# Mutating a nanobody against a DUF1659 domain

The target is a DUF1659 domain-containing protein from Bacillota, possibly just one domain of it. The site combines a helix face with neighbouring strands and a loop.

Target sequence: MKTVEKVKLKVSFTINDGEKNVNKSKTYSSINSSASDENLKKAGDAVLTLIEGNNKNVYRIEEAILD

Starting nanobody: QVQLQESGGGLVQPGGSLRLSCAASGSTSSIYLMGWYRQAPGKQRELVAAIDTGGLILYADSVKGRFTISRDNAKNTVYLQMNSLKPEDTAVYYCTAVGKNGKTAYWGQGTQVTVSS

Modelled complex:
């Protein structure tokens, strides 16, 4: 049995810095650790709309205690 | 169709506090997510904090525990309370919003926050 203690939203994307393509990621802490995958995906897609780039992905990161 | 107006920036000493406000007007029912973006000289822009219509709140790790985002739905206004400010928080802070279609982004004009002795 596990108890989820922390949930983070990670987004990844690729940008061109004027010379080459660079893979980037940004991680955000969620206050609501009970957030569903659907809600995190929608929030991640919204965040990615603010970022110029391609190869965009959204990740859920959990930290959980194993009982 | 959405206009964002920021206020509350300024000069503050390290350890100090500021509260930024962003009032949304126009087609505000189309907004899914509002938040704060910042850009320091010579740095890439970064999203600092965001809140969506369902109350999900996100923070960049660099500001978690020091900054608090909140929303007043009656005023269509989002606030950023910035405590324990550090020189590395110096930047132009932009209010931003993303529409429910997931493709439309709106930006405020920016407000300067300077943390310096």
């Amino acid at each position: 049995m596990k108890t989820v203690e922390k949930v983070k939203l990670k987004v990844s994307f690729t940008i061109n810095d004027g010379e080459k393509n660079v893979n980037k990621s940004k991680t955000y802490s969620s206050i609501n650790s009970s957030a569903s995958d659907e809600n995190l995906k929608k929030a991640g897609d919204a965040v990615l709309t603010l970022i110029e780039g391609n190869n965009k992905n959204v990740y859920r990161i959990e930290e959980a205690i194993l009982d | 169709q959405v206009q964002l107006q920021e206020s509350g920036g300024g000069l503050v000493q390290p350890g100090g506090s500021l509260r930024l406000s962003c009032a949304a007007s126009g087609s505000t029912s189309s907004i899914y997510l509002m938040g704060w973006y910042r850009q320091a000289p010579g740095k890439q822009r970064e999203l600092v904090a965001a809140i969506d219509t369902g109350g999900l709140i996100l923070y960049a790790d660099s500001v978690k525990g020091r900054f608090t985002i909140s929303r007043d739905n009656a005023k269509n206004t989002v606030y950023l309370q910035m405590n324990s400010l550090k020189p590395e928080d110096t930047a132009v802070y932009y209010c931003t919003a993303v529409g429910k279609n997931g493709k439309t982004a709106y930006w405020g004009q920016g407000t300067q926050v300077t943390v310096s002795s």

Numbering is sequential along each chain, with no antibody scheme. Every structure and binding outcome here is computed, and nothing has been measured.

Initially, the binder's CDR1, CDR3 and parts of its framework cover the target helix around K42, A46 and L50, while CDR2 runs alongside target residues 28 to 31. Each variant is made from, and compared with, the incumbent, the best design so far.

## 1. Is the Y32R, L56P, Y59R variant a stronger binder?

No, it is predicted to be far weaker, with no reliable bound structure. In the incumbent, binder Y32 rests on target K42 and A46, L56 meets target L40, and Y59 pairs backbones with target S29. Arginine may repel the target's lysine and proline may distort CDR2, but their effects cannot be separated.

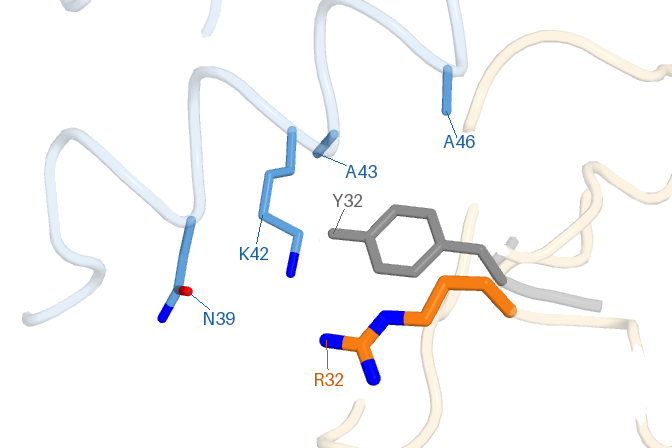
Y32R overlaid on the incumbent's pose near target N39, K42, A43 and A46, with the old side chain gray, the new orange and the target's residues blue. Only one of the repeated predictions is pictured each time, with dashes for its possible hydrogen bonds; the discussion ignores those that don't recur across predictions.

## 2. What is the expected binding outcome of L33W, Y59L and T96I?

Probably much diminished binding, and the model cannot place the binder with confidence. In the incumbent, binder L33, Y59 and T96 contact target A46, I31 and L50, respectively. The replacements are all hydrophobic, so shape may be the problem, with tryptophan perhaps too bulky against the helix.

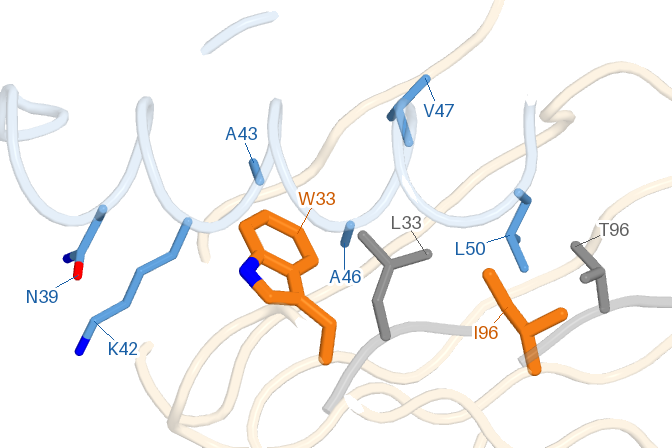
L33W and T96I near target A46, V47 and L50.

## 3. True or false: L58V, T96S and T104D make the binder weaker?

True, it is predicted to be much weaker, and its placement is uncertain. Binder L58 spans target L9, Y28 and S30, a reach that valine may lack. Serine removes a methyl group beside target L50, while aspartate adds charge where the binder only grazes target T49.

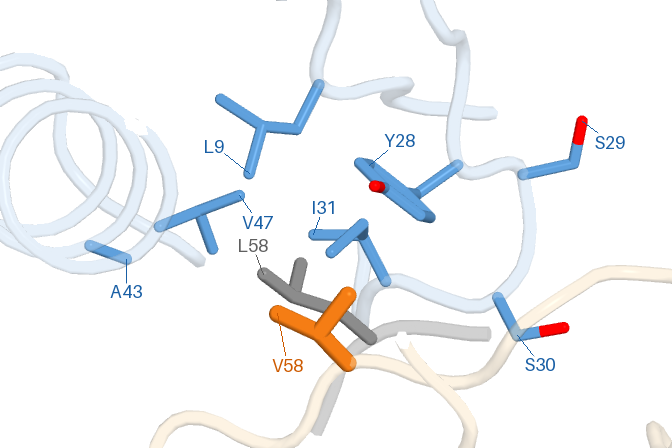
L58V near target L9, Y28 and S30.

## 4. Will L56S, I57S and Y59A let the binder engage the target more strongly?

No, far less strongly in the prediction, which finds no dependable binding mode. These CDR2 mutations trim side chains that cover target L40 and I31. Serine and alanine can still form backbone hydrogen bonds, so the likelier cost is lost nonpolar surface.

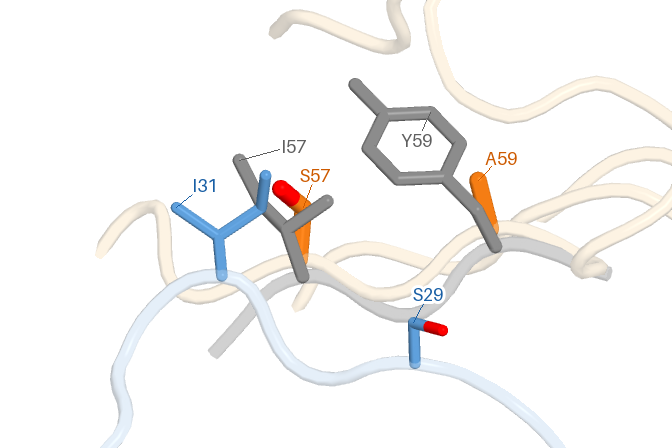
Y59A and I57S overlaid on the incumbent's pose beside target S29 and I31.

## 5. Do V98Y and G102E hurt or help binding?

They are predicted to hurt. In CDR3, tyrosine keeps valine's contacts with target A46 and T49 but misses L50. Glutamate finds no stable partner, and glycine's backbone hydrogen bond to target T49 disappears.

Binder Y32 gains a hydrogen bond to the target K42 backbone, but Y32 and L33 leave target A46, and binder L47 leaves target V47. The larger side chains may be levering the binder off the helix.

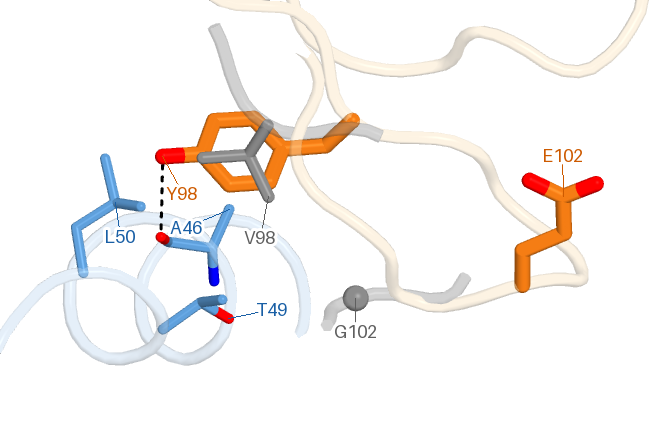
V98Y and G102E near target A46, T49 and L50.

## 6. Is the L56W, A105S variant a stronger binder?

No, it is modelled as much weaker and has no convincing docked position. Binder A105 only brushes target T49 and L50, and serine is a small change. The likelier problem is tryptophan crowding the space where binder L56 meets target L40.

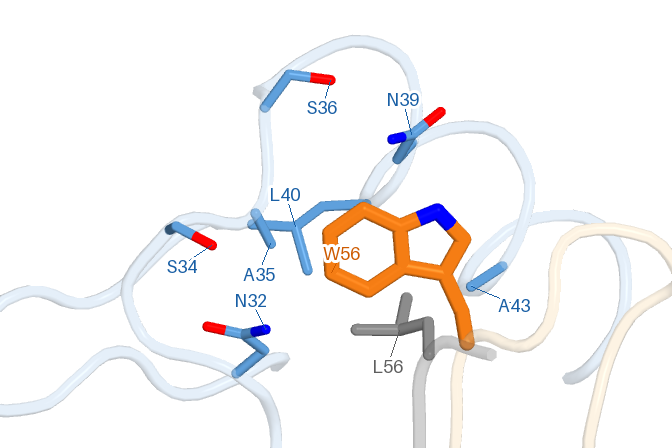
L56W near target A35, N39, L40 and A43.

## 7. What is the expected binding outcome of Y32D, V98S and T104V?

Probably a large loss of binding, with the complex left unresolved. Binder Y32 and V98 cover the target helix from K42 to L50, whereas T104 is peripheral. Aspartate could attract target K42, but two small polar residues are plausibly poor substitutes for that cover.

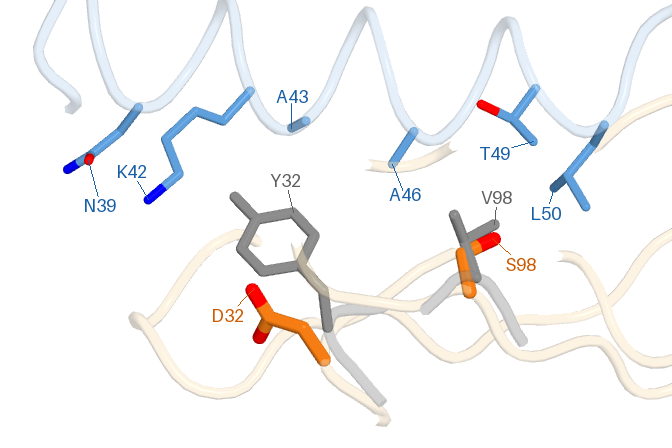
Y32D and V98S overlaid on the incumbent's pose near target K42, A46, T49 and L50.

## 8. True or false: I57E and T96V make the binder weaker?

False, it is predicted to become stronger, and this variant is the new incumbent. Like isoleucine, binder E57 lies against target I31 and hydrogen-bonds to it backbone to backbone. Binder V96 still touches target L50.

The unchanged contacts do not explain the gain. Replacing threonine's hydroxyl with a methyl may suit the target's leucine, but neither mutation is tested alone.

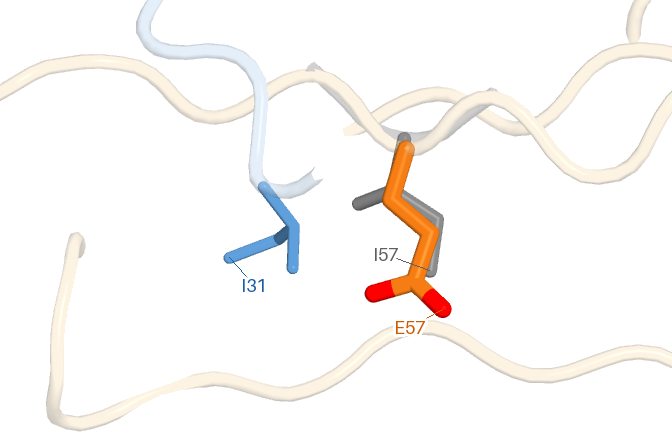
I57E beside target I31.

## 9. Will K103R and T104K let the binder engage the target more strongly?

No, predicted binding stays about the same, so the incumbent remains. Both CDR3 positions start with only a glancing contact to target T49. The new lysine keeps it and the arginine loses it, suggesting that these side chains contribute little.

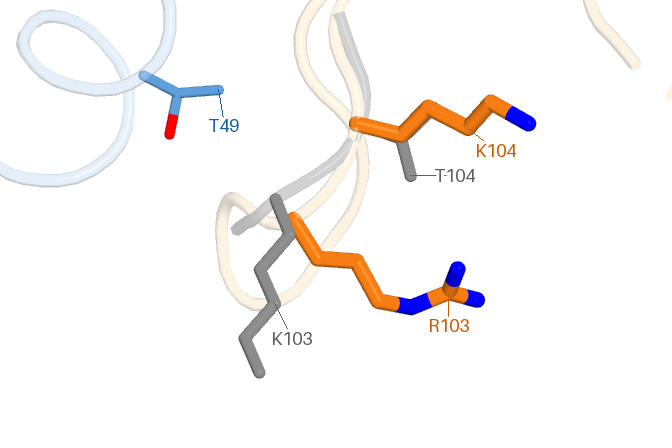
T104K and K103R near target T49.

## 10. Do Y32R and Y59K hurt or help binding?

The model says they hurt. Binder R32 loses tyrosine's contact with target A46 and puts positive charge close to target K42, probably causing repulsion. Binder K59 keeps the backbone bond to target S29 but no longer covers I31, and binder L58 slips off target S30.

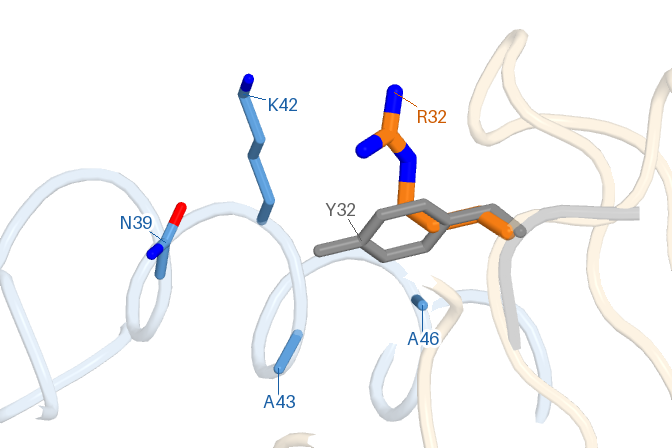
Y32R near target K42 and A46.

## 11. Is the Y32F, L33F, L56K variant a stronger binder?

No, it is predicted to be far weaker, without a trustworthy bound arrangement. Binder position 32 loses its hydroxyl, and position 33 gains a ring where leucine meets target A46. Lysine brings charge to position 56, which in this incumbent only skims target L40 and its neighbours. Any of these could contribute.

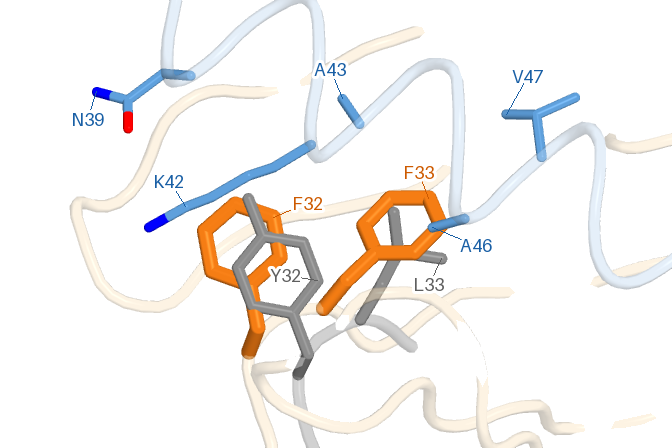
Y32F and L33F near target K42, A43 and A46.

## 12. What is the expected binding outcome of G54E, L56I and A105N?

Probably improved binding, and all three mutations enter the incumbent. In CDR2, E54 reaches target N39 where glycine had no lasting contact, and I56 settles against target A35, N39, L40 and A43, which leucine only skimmed.

In CDR3, N105 turns a faint touch into contact with target L50 and a hydrogen bond to the T49 backbone, although binder G102 loses its own bond to T49. Fuller coverage of both ends of the helix plausibly explains the gain.

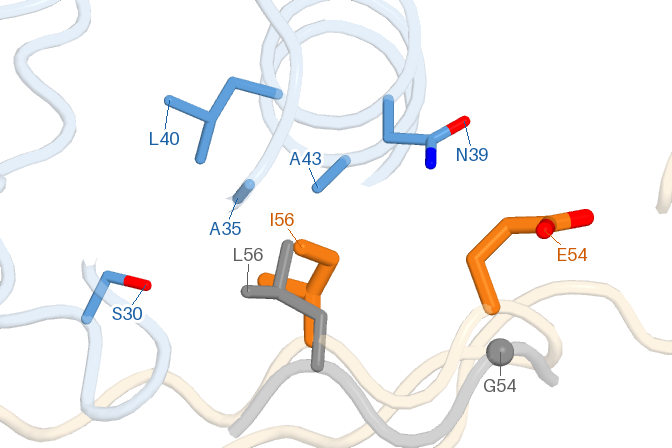
L56I and G54E near target A35, N39, L40 and A43.

## 13. True or false: L33T and V98A make the binder weaker?

True, computed binding falls sharply and the binder's position becomes uncertain. Binder L33 and V98 both meet target A46, and V98 also reaches T49 and L50. Shrinking both probably leaves a gap that the target's small alanine cannot fill.

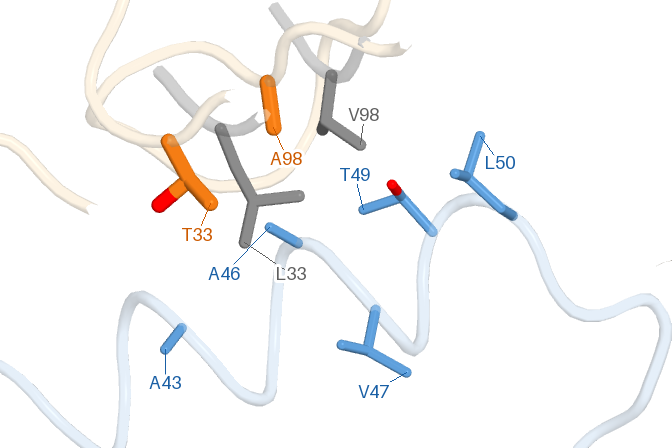
V98A and L33T near target A46, T49 and L50.

## 14. Will L33Y, D52K and E57D let the binder engage the target more strongly?

No, far less strongly by prediction, and no credible complex emerges. Tyrosine puts another aromatic ring where leucine faces target A46. Lysine reverses the charge at binder position 52, which lightly touches target N39 and A43, and aspartate shortens the side chain lying on target I31. The individual costs are unknown.

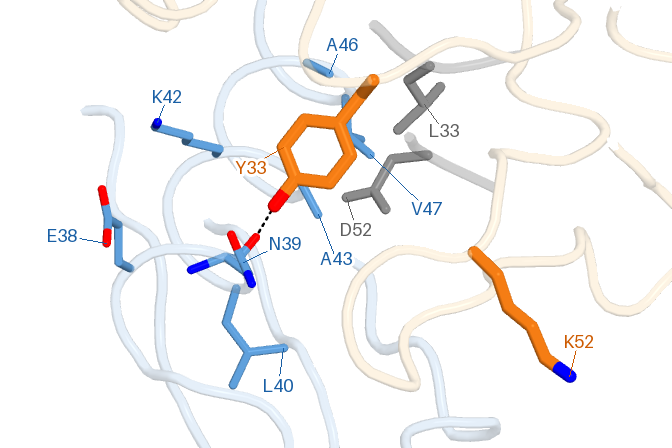
L33Y and D52K near target N39, K42, A43 and A46.

## 15. Do I56L and G102L hurt or help binding?

They are predicted to help, and the variant becomes the incumbent. The restored binder L56 keeps target N39 and L40 but gives up A35 and A43. Binder L102 lies against target K42 and A46, where glycine only grazed T49.

Binder Y32 also gains contact with target A43 and hydrogen bonds to its backbone and to N39. The two leucines may cover the helix while leaving room for this tyrosine to seat better.

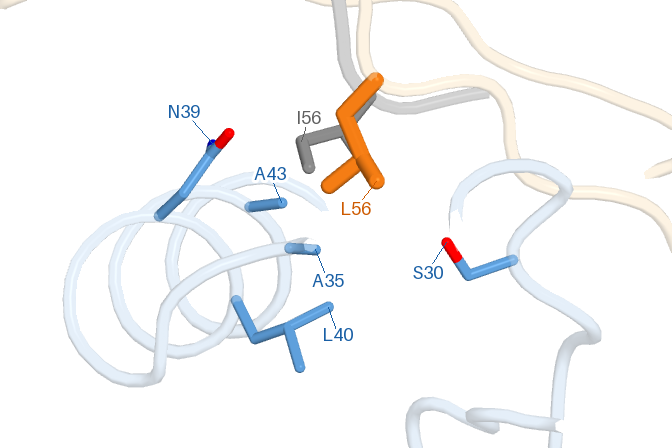
I56L near target A35, N39, L40 and A43.

## 16. Is the Y32W, K103R variant a stronger binder?

No, it is expected to be weaker. Tryptophan retains target K42 but loses tyrosine's contacts with A43 and A46 and its hydrogen bonds. Binder E54 gains a hydrogen bond to target N39 as D52 loses one. Binder position 103 stays marginal, so the missing tyrosine is the likelier cause.

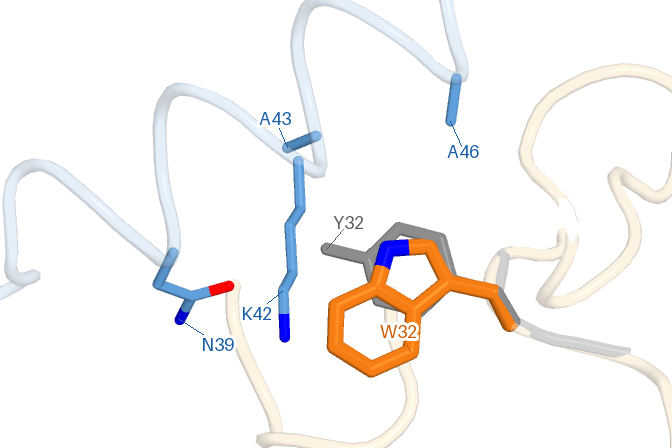
Y32W near target N39, K42, A43 and A46.

## 17. What is the expected binding outcome of L56Y and L102I?

Probably greatly diminished binding. Binder I102 keeps leucine's contacts and adds target D45. Binder Y56 trades target L40 for target N32 and hydrogen-bonds to N39, while binder Y32 and D52 lose their bonds to N39 and E54 loses contact with it. The new ring appears to disrupt a polar network worth more than the bond it adds.

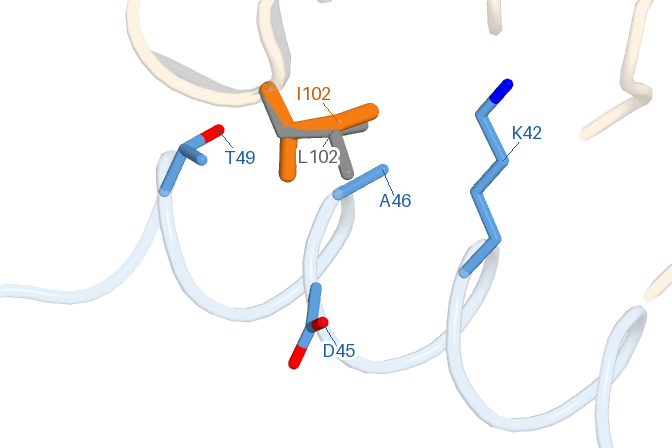
L102I near target K42, D45, A46 and T49.

## 18. True or false: Y32G and L58G make the binder weaker?

True, it is predicted to be far weaker. Binder G32 holds no lasting contact with the helix, and G58 merely brushes target Y28 and S29 in place of leucine's fit against L9, Y28 and S30. Binder D52 and E54 lose their links to target N39, and L56 leaves target L40. New CDR3 contacts with target D45 and T49 apparently cannot compensate.

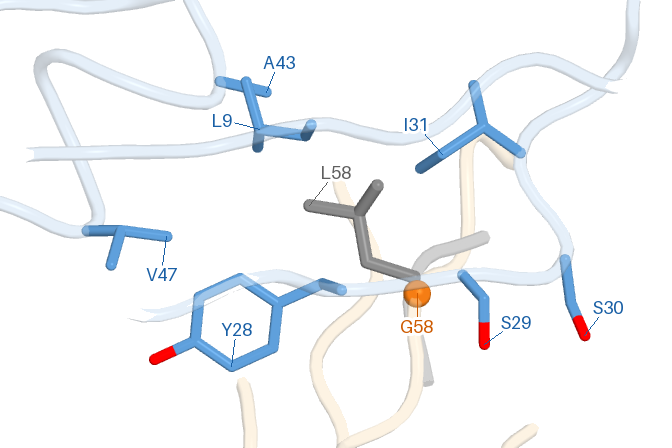
L58G near target L9, Y28, S29 and S30.

## 19. Will Y59P and L102Y let the binder engage the target more strongly?

No, less strongly in the model. Proline, which has no backbone NH, loses the bond to target S29 and the contact with I31. Binder Y102 adds target D45, T49 and a hydrogen bond to the K42 backbone, and binder D61 and N105 gain bonds to target S29 and T49.

However, binder Y32 leaves target A43 and L56 leaves target L40. These losses and the broken backbone pairing seem to outweigh the additions.

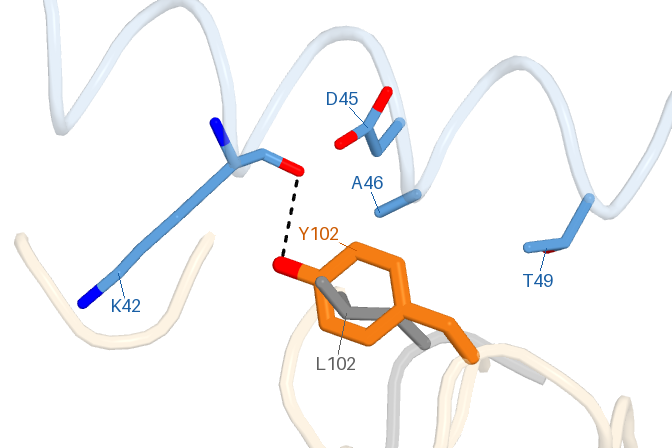
L102Y near target K42, D45, A46 and T49.

## What the target wants from a binder

The best design is variant 15, which carries G54E, I57E, T96V, G102L and A105N. Its modelled interface is confident, and it is predicted to bind far better than the start.

Final nanobody: QVQLQESGGGLVQPGGSLRLSCAASGSTSSIYLMGWYRQAPGKQRELVAAIDTEGLELYADSVKGRFTISRDNAKNTVYLQMNSLKPEDTAVYYCVAVGKNLKTNYWGQGTQVTVSS

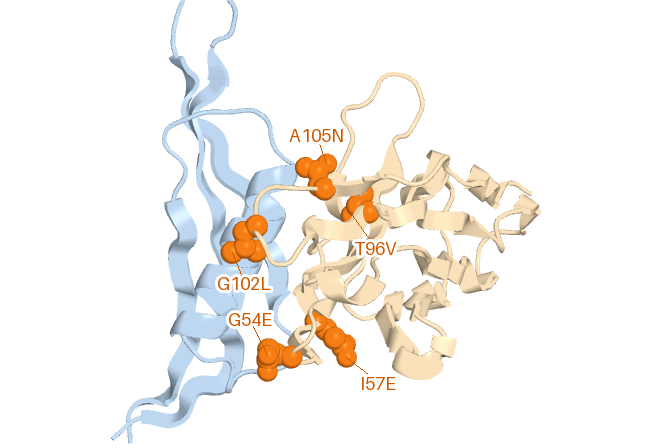
The final complex, with the target pale blue, the binder pale orange and side chains that differ from the start as orange spheres.

Every variant combines mutations, so preferences at single positions are inferences. Over target A46 to L50, the predictions favor close-fitting aliphatic cover from binder L33, V96, V98 and L102, supported by framework Y37, L47 and W107. Binder N105 adds a hydrogen bond to the target T49 backbone.

Around target N39, they favor tyrosine at binder position 32, offering both a ring and a hydroxyl, alongside D52 and E54. Leucine or isoleucine at binder position 56 suits target L40.

Along the target's strands and loop, they favor backbone pairing through binder E57 and Y59, with L58 reaching target L9 and Y28. Binder D61 keeps a salt bridge to target K8 in the final model.

The predictions argue against rings at binder positions 33, 56 and 98, shrinking 32, 33, 58 or 98, proline in CDR2, and positive charge beside target K42. New contacts appear to be of little use when they displace this core.